Engineer: The target is a barstar (barnase inhibitor) domain-containing protein from Hymenobacter.

Target sequence: MRLIAFRPEYQITAEPSRNRIFYKHFAELAQAQELPEYLSDWQQALDAMKPGFTILSDMTELDDVSGPLAKLFEQAQTLLDGRGLRMIATVHAPDVALAHAATSAEAPAKYPRRSFTDLWQADKFLDELAAGA

Starting minibinder: MSERKELIKEYIEKLLKSPPDDVFHVIKFLDAALDEDVSVEIIKRVLERLRVTGSKNSDSVDGLDKLLEKVEKRD

Co-folded model of the target and the binder:
């Protein structure tokens, strides 16, 4: 277990034994605030992974994803290209998850991803997927 | 490094003072903190407090107990 980043806004933990990245976002960005190490932190986490890796993304403290934060997430997603990502499990608060379900049903999935409202269920799903399902 | 060390220390104090109900991310943080400059005794204290004050669902209890066992093996 490696603490790749621990910052006021987010935590990134790499777990090479499970070939998994855990991401937690603690707060929505203040307007105009940037996260200067965000892409570098993600690259360090990804460099610790092998093809077939999974991401567990804890978004349970976010009410919504602001424009600046959404842009950073999109930039981080471009780092995933060609690295053999198996699945992103994203966990939302229940009210946010309902809103996402209503709007994301028409968006094409660029990366393999699945939404949850329970971190333990999401983590178990990724374990089952990695075990050879 | 000293800035990250200070953030880790402040977060541990927050966990002791105001332990959260949802412990999943705290377990990940504390497990990683075993490889940081954080004493095993402090990590054990936080885990024991979360075990008493945290969620009673079986997944949270199991996750805390597993990490406590790992921490005790490092002693």
């Amino acid at each position: 277990m490696r603490l790749i980043a621990f910052r006021p806004e987010y935590q990134i933990t790499a777990e090479p034994s499970r070939n998994r990245i855990f991401y937690k976002h603690f707060a929505e960005l203040a307007q105009a605030q940037e996260l200067p190490e965000y892409l570098s932190d993600w690259q360090q986490a990804l460099d610790a992974m092998k093809p077939g890796f999974t991401i567990l993304s804890d978004m349970t403290e976010l009410d919504d994803v602001s424009g600046p934060l959404a842009k950073l997430f999109e930039q981080a997603q471009t780092l995933l290209d060609g690295r053999g990502l198996r699945m992103i499990a994203t966990v939302h608060a229940p009210d946010v998850a309902l809103a996402h379900a209503a709007t994301s049903a028409e968006a094409p999935a660029k990366y393999p991803r699945r939404s949850f409202t329970d971190l333990w269920q999401a983590d178990k799903f990724l374990d089952e997927l990695a075990a050879g399902a | 490094m000293s800035e990250r060390k200070e953030l880790i220390k402040e977060y541990i104090e927050k966990l002791l003072k105001s332990p959260p109900d949802d412990v999943f991310h705290v377990i990940k943080f504390l497990d990683a903190a075993l490889d940081e400059d954080v004493s095993v005794e402090i990590i054990k204290r936080v885990l024991e407090r979360l075990r008493v004050t945290g969620s009673k669902n079986s997944d949270s209890v199991d996750g805390l107990d597993k990490l406590l066992e790992k921490v005790e093996k490092r002693d």

Analyst: All structures and outcomes here are computed predictions, not measurements.

Engineer: What does K28A do to the binder?

Analyst: It is predicted to be harmless. Alanine keeps Lys28's contact with target Phe22 and removes a positive charge near target Arg18. That repulsion apparently costs little, and the starting sequence remains the working design.

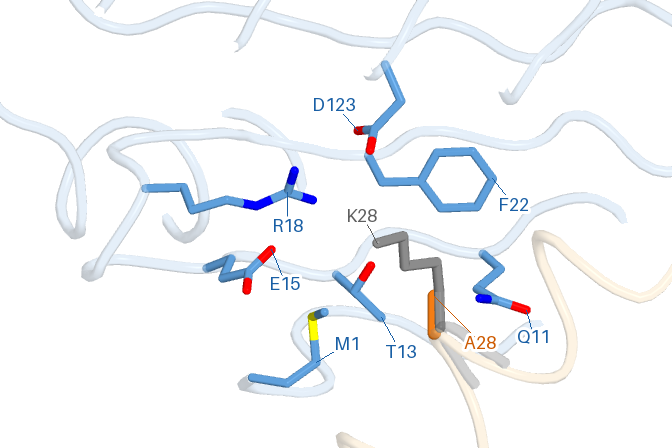
K28A near target Arg18 and Phe22, with the old side chain gray, the new one orange and target residues blue. These views use one predicted model apiece and draw its polar contacts as dashes; a bond that most other predictions lack is treated as absent in the text.

Engineer: And R4Q, in the first helix?

Analyst: The rank hardly moves, so Arg4 stays. Arginine hydrogen-bonds to the target backbone at Leu3 and Ile4, whereas glutamine bonds at Phe6. One backbone attachment seems to substitute for the other.

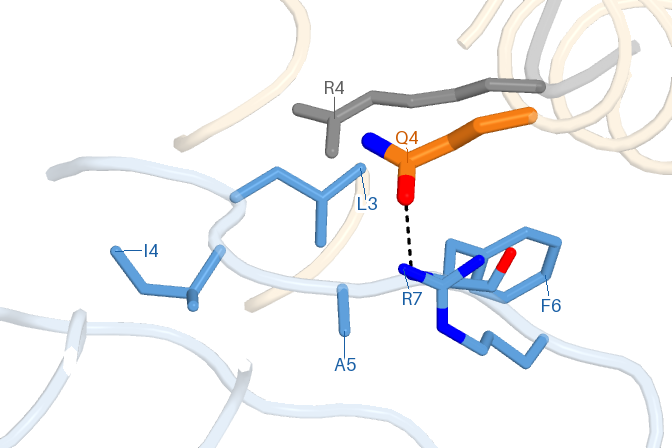
R4Q beside target Leu3, Ile4 and Phe6.

Engineer: What about A32V with D59T?

Analyst: This mutant is strongly disfavored. Binder Ala32 rests against target Met1 and Leu3, while binder Asp59 meets target Trp120 and forms a salt bridge with Lys124. The mutant has no reliable placement, so I cannot separate possible crowding from loss of the charge pair.

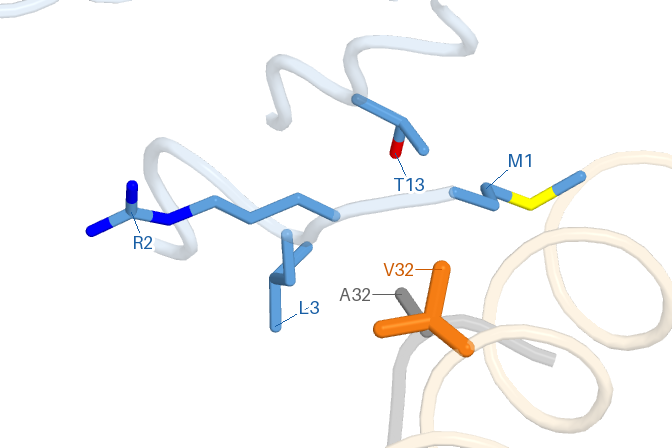
A32V near target Met1 and Leu3.

Engineer: Then A32L alone?

Analyst: It ranks lower. Leucine adds contacts with target Arg2 and Thr13, but binder Glu36 loses target Leu3. A small residue may let the second helix settle better.

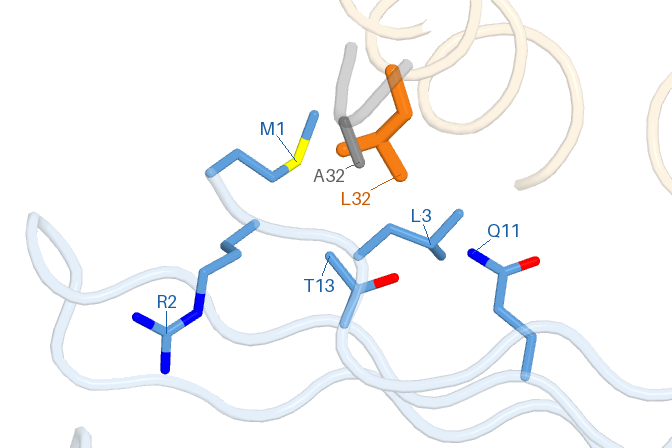
A32L among target Met1, Arg2, Leu3 and Thr13.

Engineer: How do Y11W and H25E fare together?

Analyst: The predicted effect is strongly negative. Binder Tyr11 originally lies against target Phe6, and binder His25 against target Phe22 and Lys24. The mutant's position is too uncertain to show whether the larger ring or the new charge is responsible.

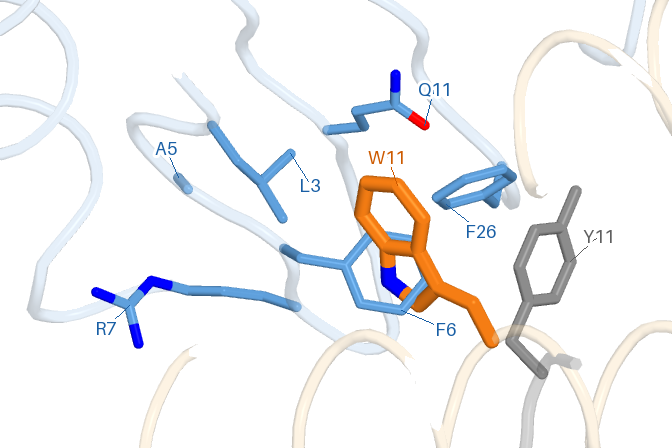
Y11W laid onto the earlier design's pose, near target Phe6 and Gln11.

Engineer: And H25W with K28E?

Analyst: That ranks far lower. Tryptophan retains histidine's partners and adds target Phe26. Glutamate trades lysine's like-charge neighbor, target Arg18, for its own, target Glu15. Bulk, repulsion or both could be at work.

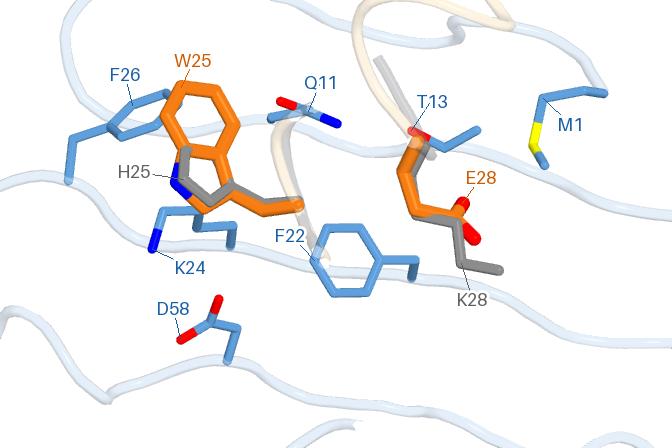
H25W and K28E near target Phe22, Lys24 and Phe26.

Engineer: What happens with F29L and D31S?

Analyst: The calculation strongly disfavors them. Serine keeps Asp31's contact with target Met1, but leucine gives up Phe29's contact with target Phe6 and only grazes Leu3. Binder Leu7 also loses target Phe6 and Pro8. The hydrophobic cluster seems to loosen, though neither mutation is isolated.

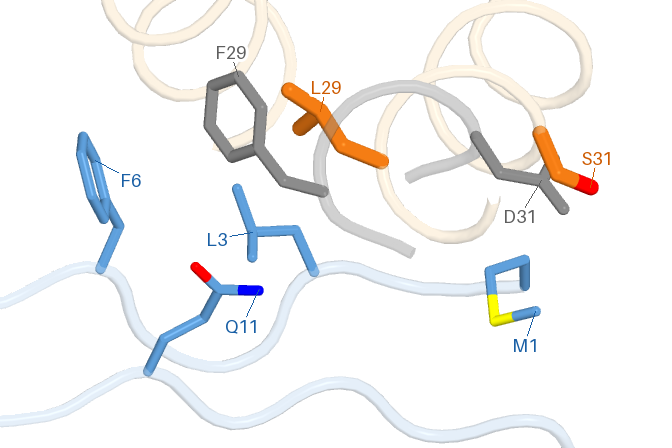
F29L and D31S near target Met1, Leu3 and Phe6.

Engineer: What about K28F?

Analyst: It is predicted to be very harmful. The ring keeps target Phe22, adds Met1 and removes the charge near Arg18, so the contacts alone don't explain it. Perhaps a rigid aromatic fits poorly where flexible lysine and small alanine both fit.

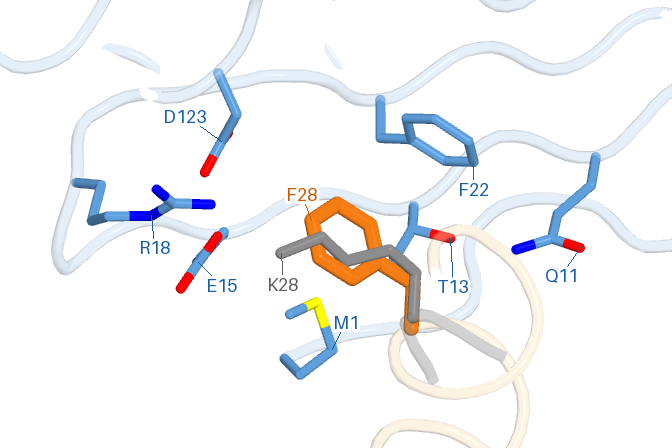
K28F beside target Met1, Arg18 and Phe22.

Engineer: And E3R, in the first helix?

Analyst: It ranks higher and joins the working design. Binder Glu3 has no stable target contact, and arginine only brushes target Pro8. The charge reversal might matter, but that slight contact explains little.

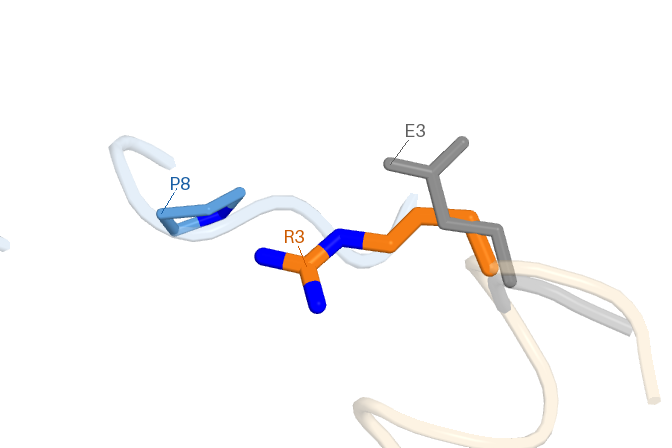
E3R near target Pro8.

Engineer: On that background, what do F29V and N57Q do?

Analyst: Their predicted effect is neutral, and neither is kept. Valine retains target Leu3 but loses Phe6. In a binder loop, glutamine skims target Trp120, as asparagine does, and also Asp118. Binder Arg4 loses its backbone bonds while binder Leu7 gains target Leu3 and Ala5, possibly compensating.

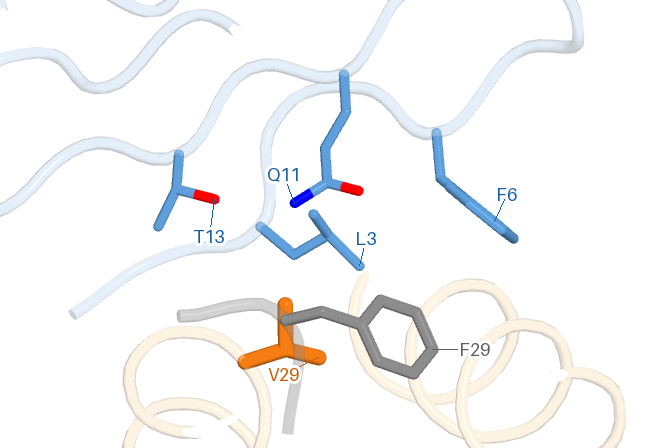
F29V near target Leu3 and Phe6.

Engineer: How about L7Q?

Analyst: It is disfavored. Binder Leu7 lies along target Phe6, Arg7 and Pro8, whereas glutamine scarcely reaches Phe6. A polar amide may be ill suited to this largely nonpolar patch.

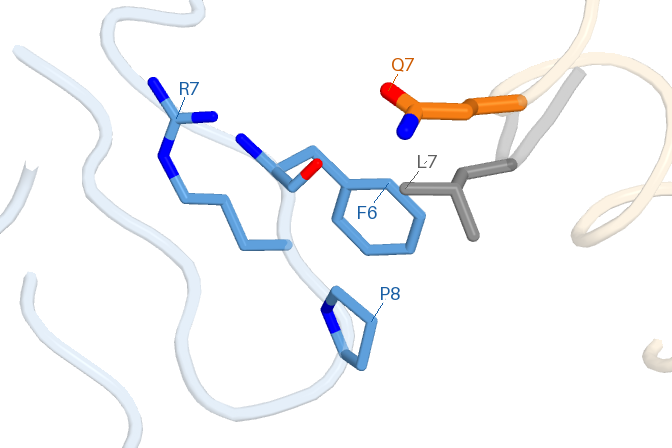
L7Q beside target Phe6, Arg7 and Pro8.

Engineer: And R4Q combined with H25N?

Analyst: The pair ranks lower. Binder Gln4 again moves the backbone bond to target Phe6, and asparagine keeps histidine's contacts with target Phe22 and Lys24. Since R4Q alone is harmless in the starting design, suspicion falls on the smaller, polar asparagine.

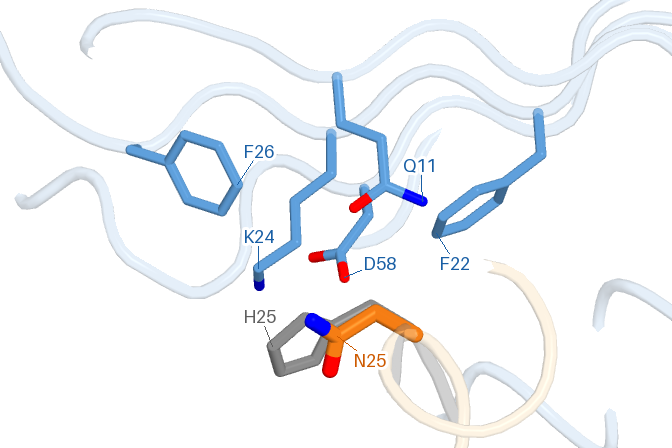
H25N near target Phe22 and Lys24.

Engineer: What about H25M with A33L?

Analyst: They are predicted to be helpful, and both enter the working design. Methionine keeps target Phe22 and Lys24, adds Tyr23 and Asp58, and bonds through its backbone to target Gln11. Its flexible, nonpolar chain may follow this sheet surface better. Binder Leu33 grazes target Leu3, where alanine has no steady contact. Neither mutation can take sole credit.

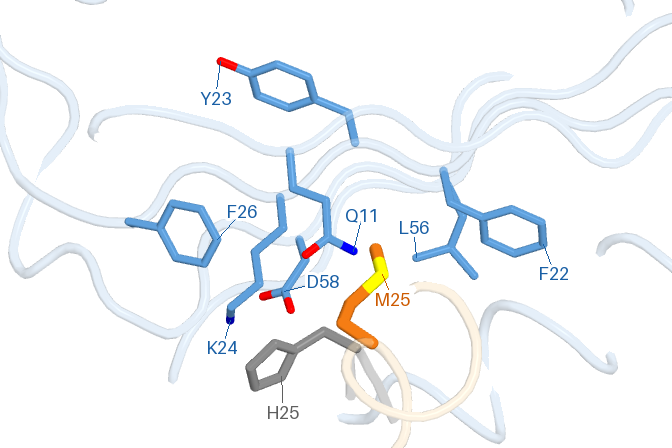
H25M among target Gln11, Phe22, Tyr23, Lys24 and Asp58.

Engineer: Does K73A change anything?

Analyst: It ranks about level and is not adopted. Neither residue at this fourth-helix position makes lasting contact with the target.

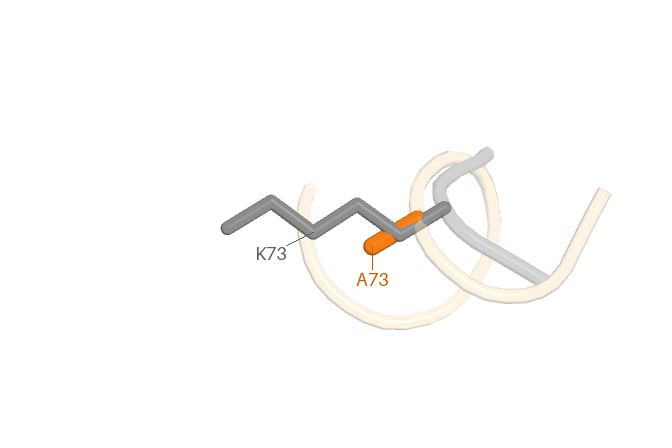
K73A, with no target residue close enough to draw.

Engineer: And I8V with F29V?

Analyst: The predicted effect is negative. Both valines still touch target Phe6, but binder position 29 loses target Gln11, and binder Met25 loses its Gln11 bond and Asp58 contact while gaining others. F29V is tolerated in an earlier pairing, so trimming two side chains around the same ring may be too much.

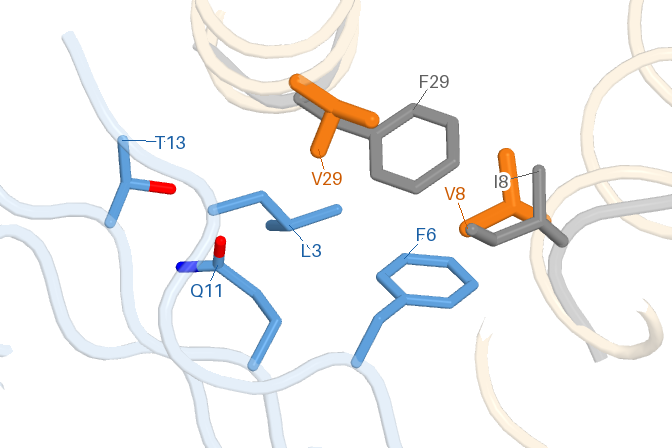
I8V and F29V near target Leu3, Phe6 and Gln11.

Engineer: How do L7G and K28V fare?

Analyst: They are predicted to be harmless, and the working design stands. Glycine gives up nearly all of leucine's contact with target Phe6, Arg7 and Pro8. Valine keeps target Met1 and Phe22, adds Thr13 and removes the charge near Arg18.

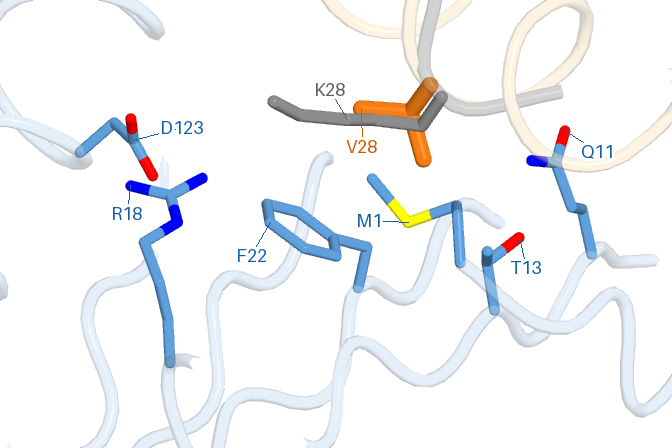
K28V near target Met1, Thr13 and Phe22.

Engineer: And K28V by itself?

Analyst: It also ranks about the same and is not kept. Valine makes the same contacts, so it probably isn't masking a large cost from glycine. That suggests L7Q suffers from introducing glutamine more than from losing leucine.

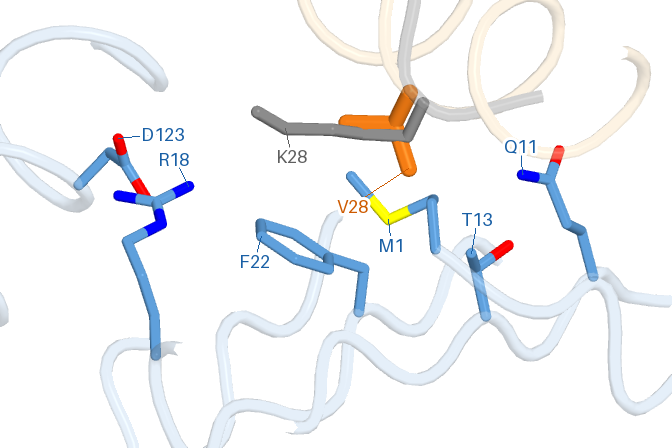
K28V beside target Thr13, Arg18 and Phe22.

Engineer: What does R4Q do in this working design?

Analyst: The predicted effect is neutral, so arginine stays. The hydrogen bond moves along the target backbone from Leu3 to Phe6, again an apparently even exchange.

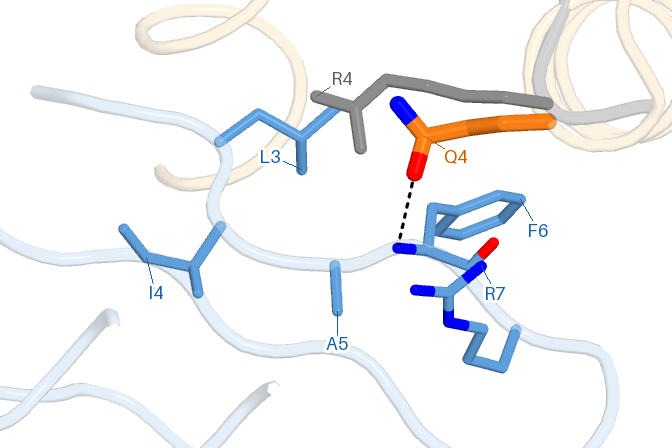
R4Q near target Leu3, Ala5 and Phe6.

Engineer: Which design is best overall?

Analyst: The one carrying E3R, H25M and A33L. It ranks far higher than the start, and its interface is predicted with confidence.

Final sequence: MSRRKELIKEYIEKLLKSPPDDVFMVIKFLDALLDEDVSVEIIKRVLERLRVTGSKNSDSVDGLDKLLEKVEKRD

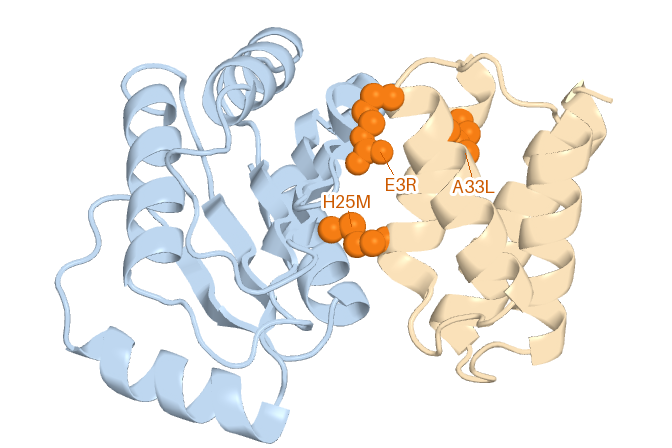
The final complex, with the target pale blue, the binder pale orange and the E3R, H25M and A33L side chains as orange spheres.

Engineer: What does this target want from a binder?

Analyst: The predictions favor hydrophobic cover over two patches. Binder Leu7, Ile8, Tyr11 and Phe29 surround target Phe6, although Leu7 can give way to glycine alongside K28V. Binder Phe24, Met25 and Ile27 cover the region around target Phe22 and Trp120, and binder Asp59 pairs with target Lys124. The roles of Phe24 and Ile27 rest on modelled contacts alone.

On the binder, the calculation favors arginine at 3, methionine at 25 together with leucine at 33, and small alanine at 32. It accepts arginine or glutamine at 4 to bond with the target backbone, and lysine, alanine or valine at 28. It disfavors glutamine at 7, phenylalanine at 28 and shrinking 8 and 29 together. Glutamate, tryptophan and asparagine at 25 all rank lower, though only paired mutants speak to that. Extra contacts alone do not ensure better predicted binding.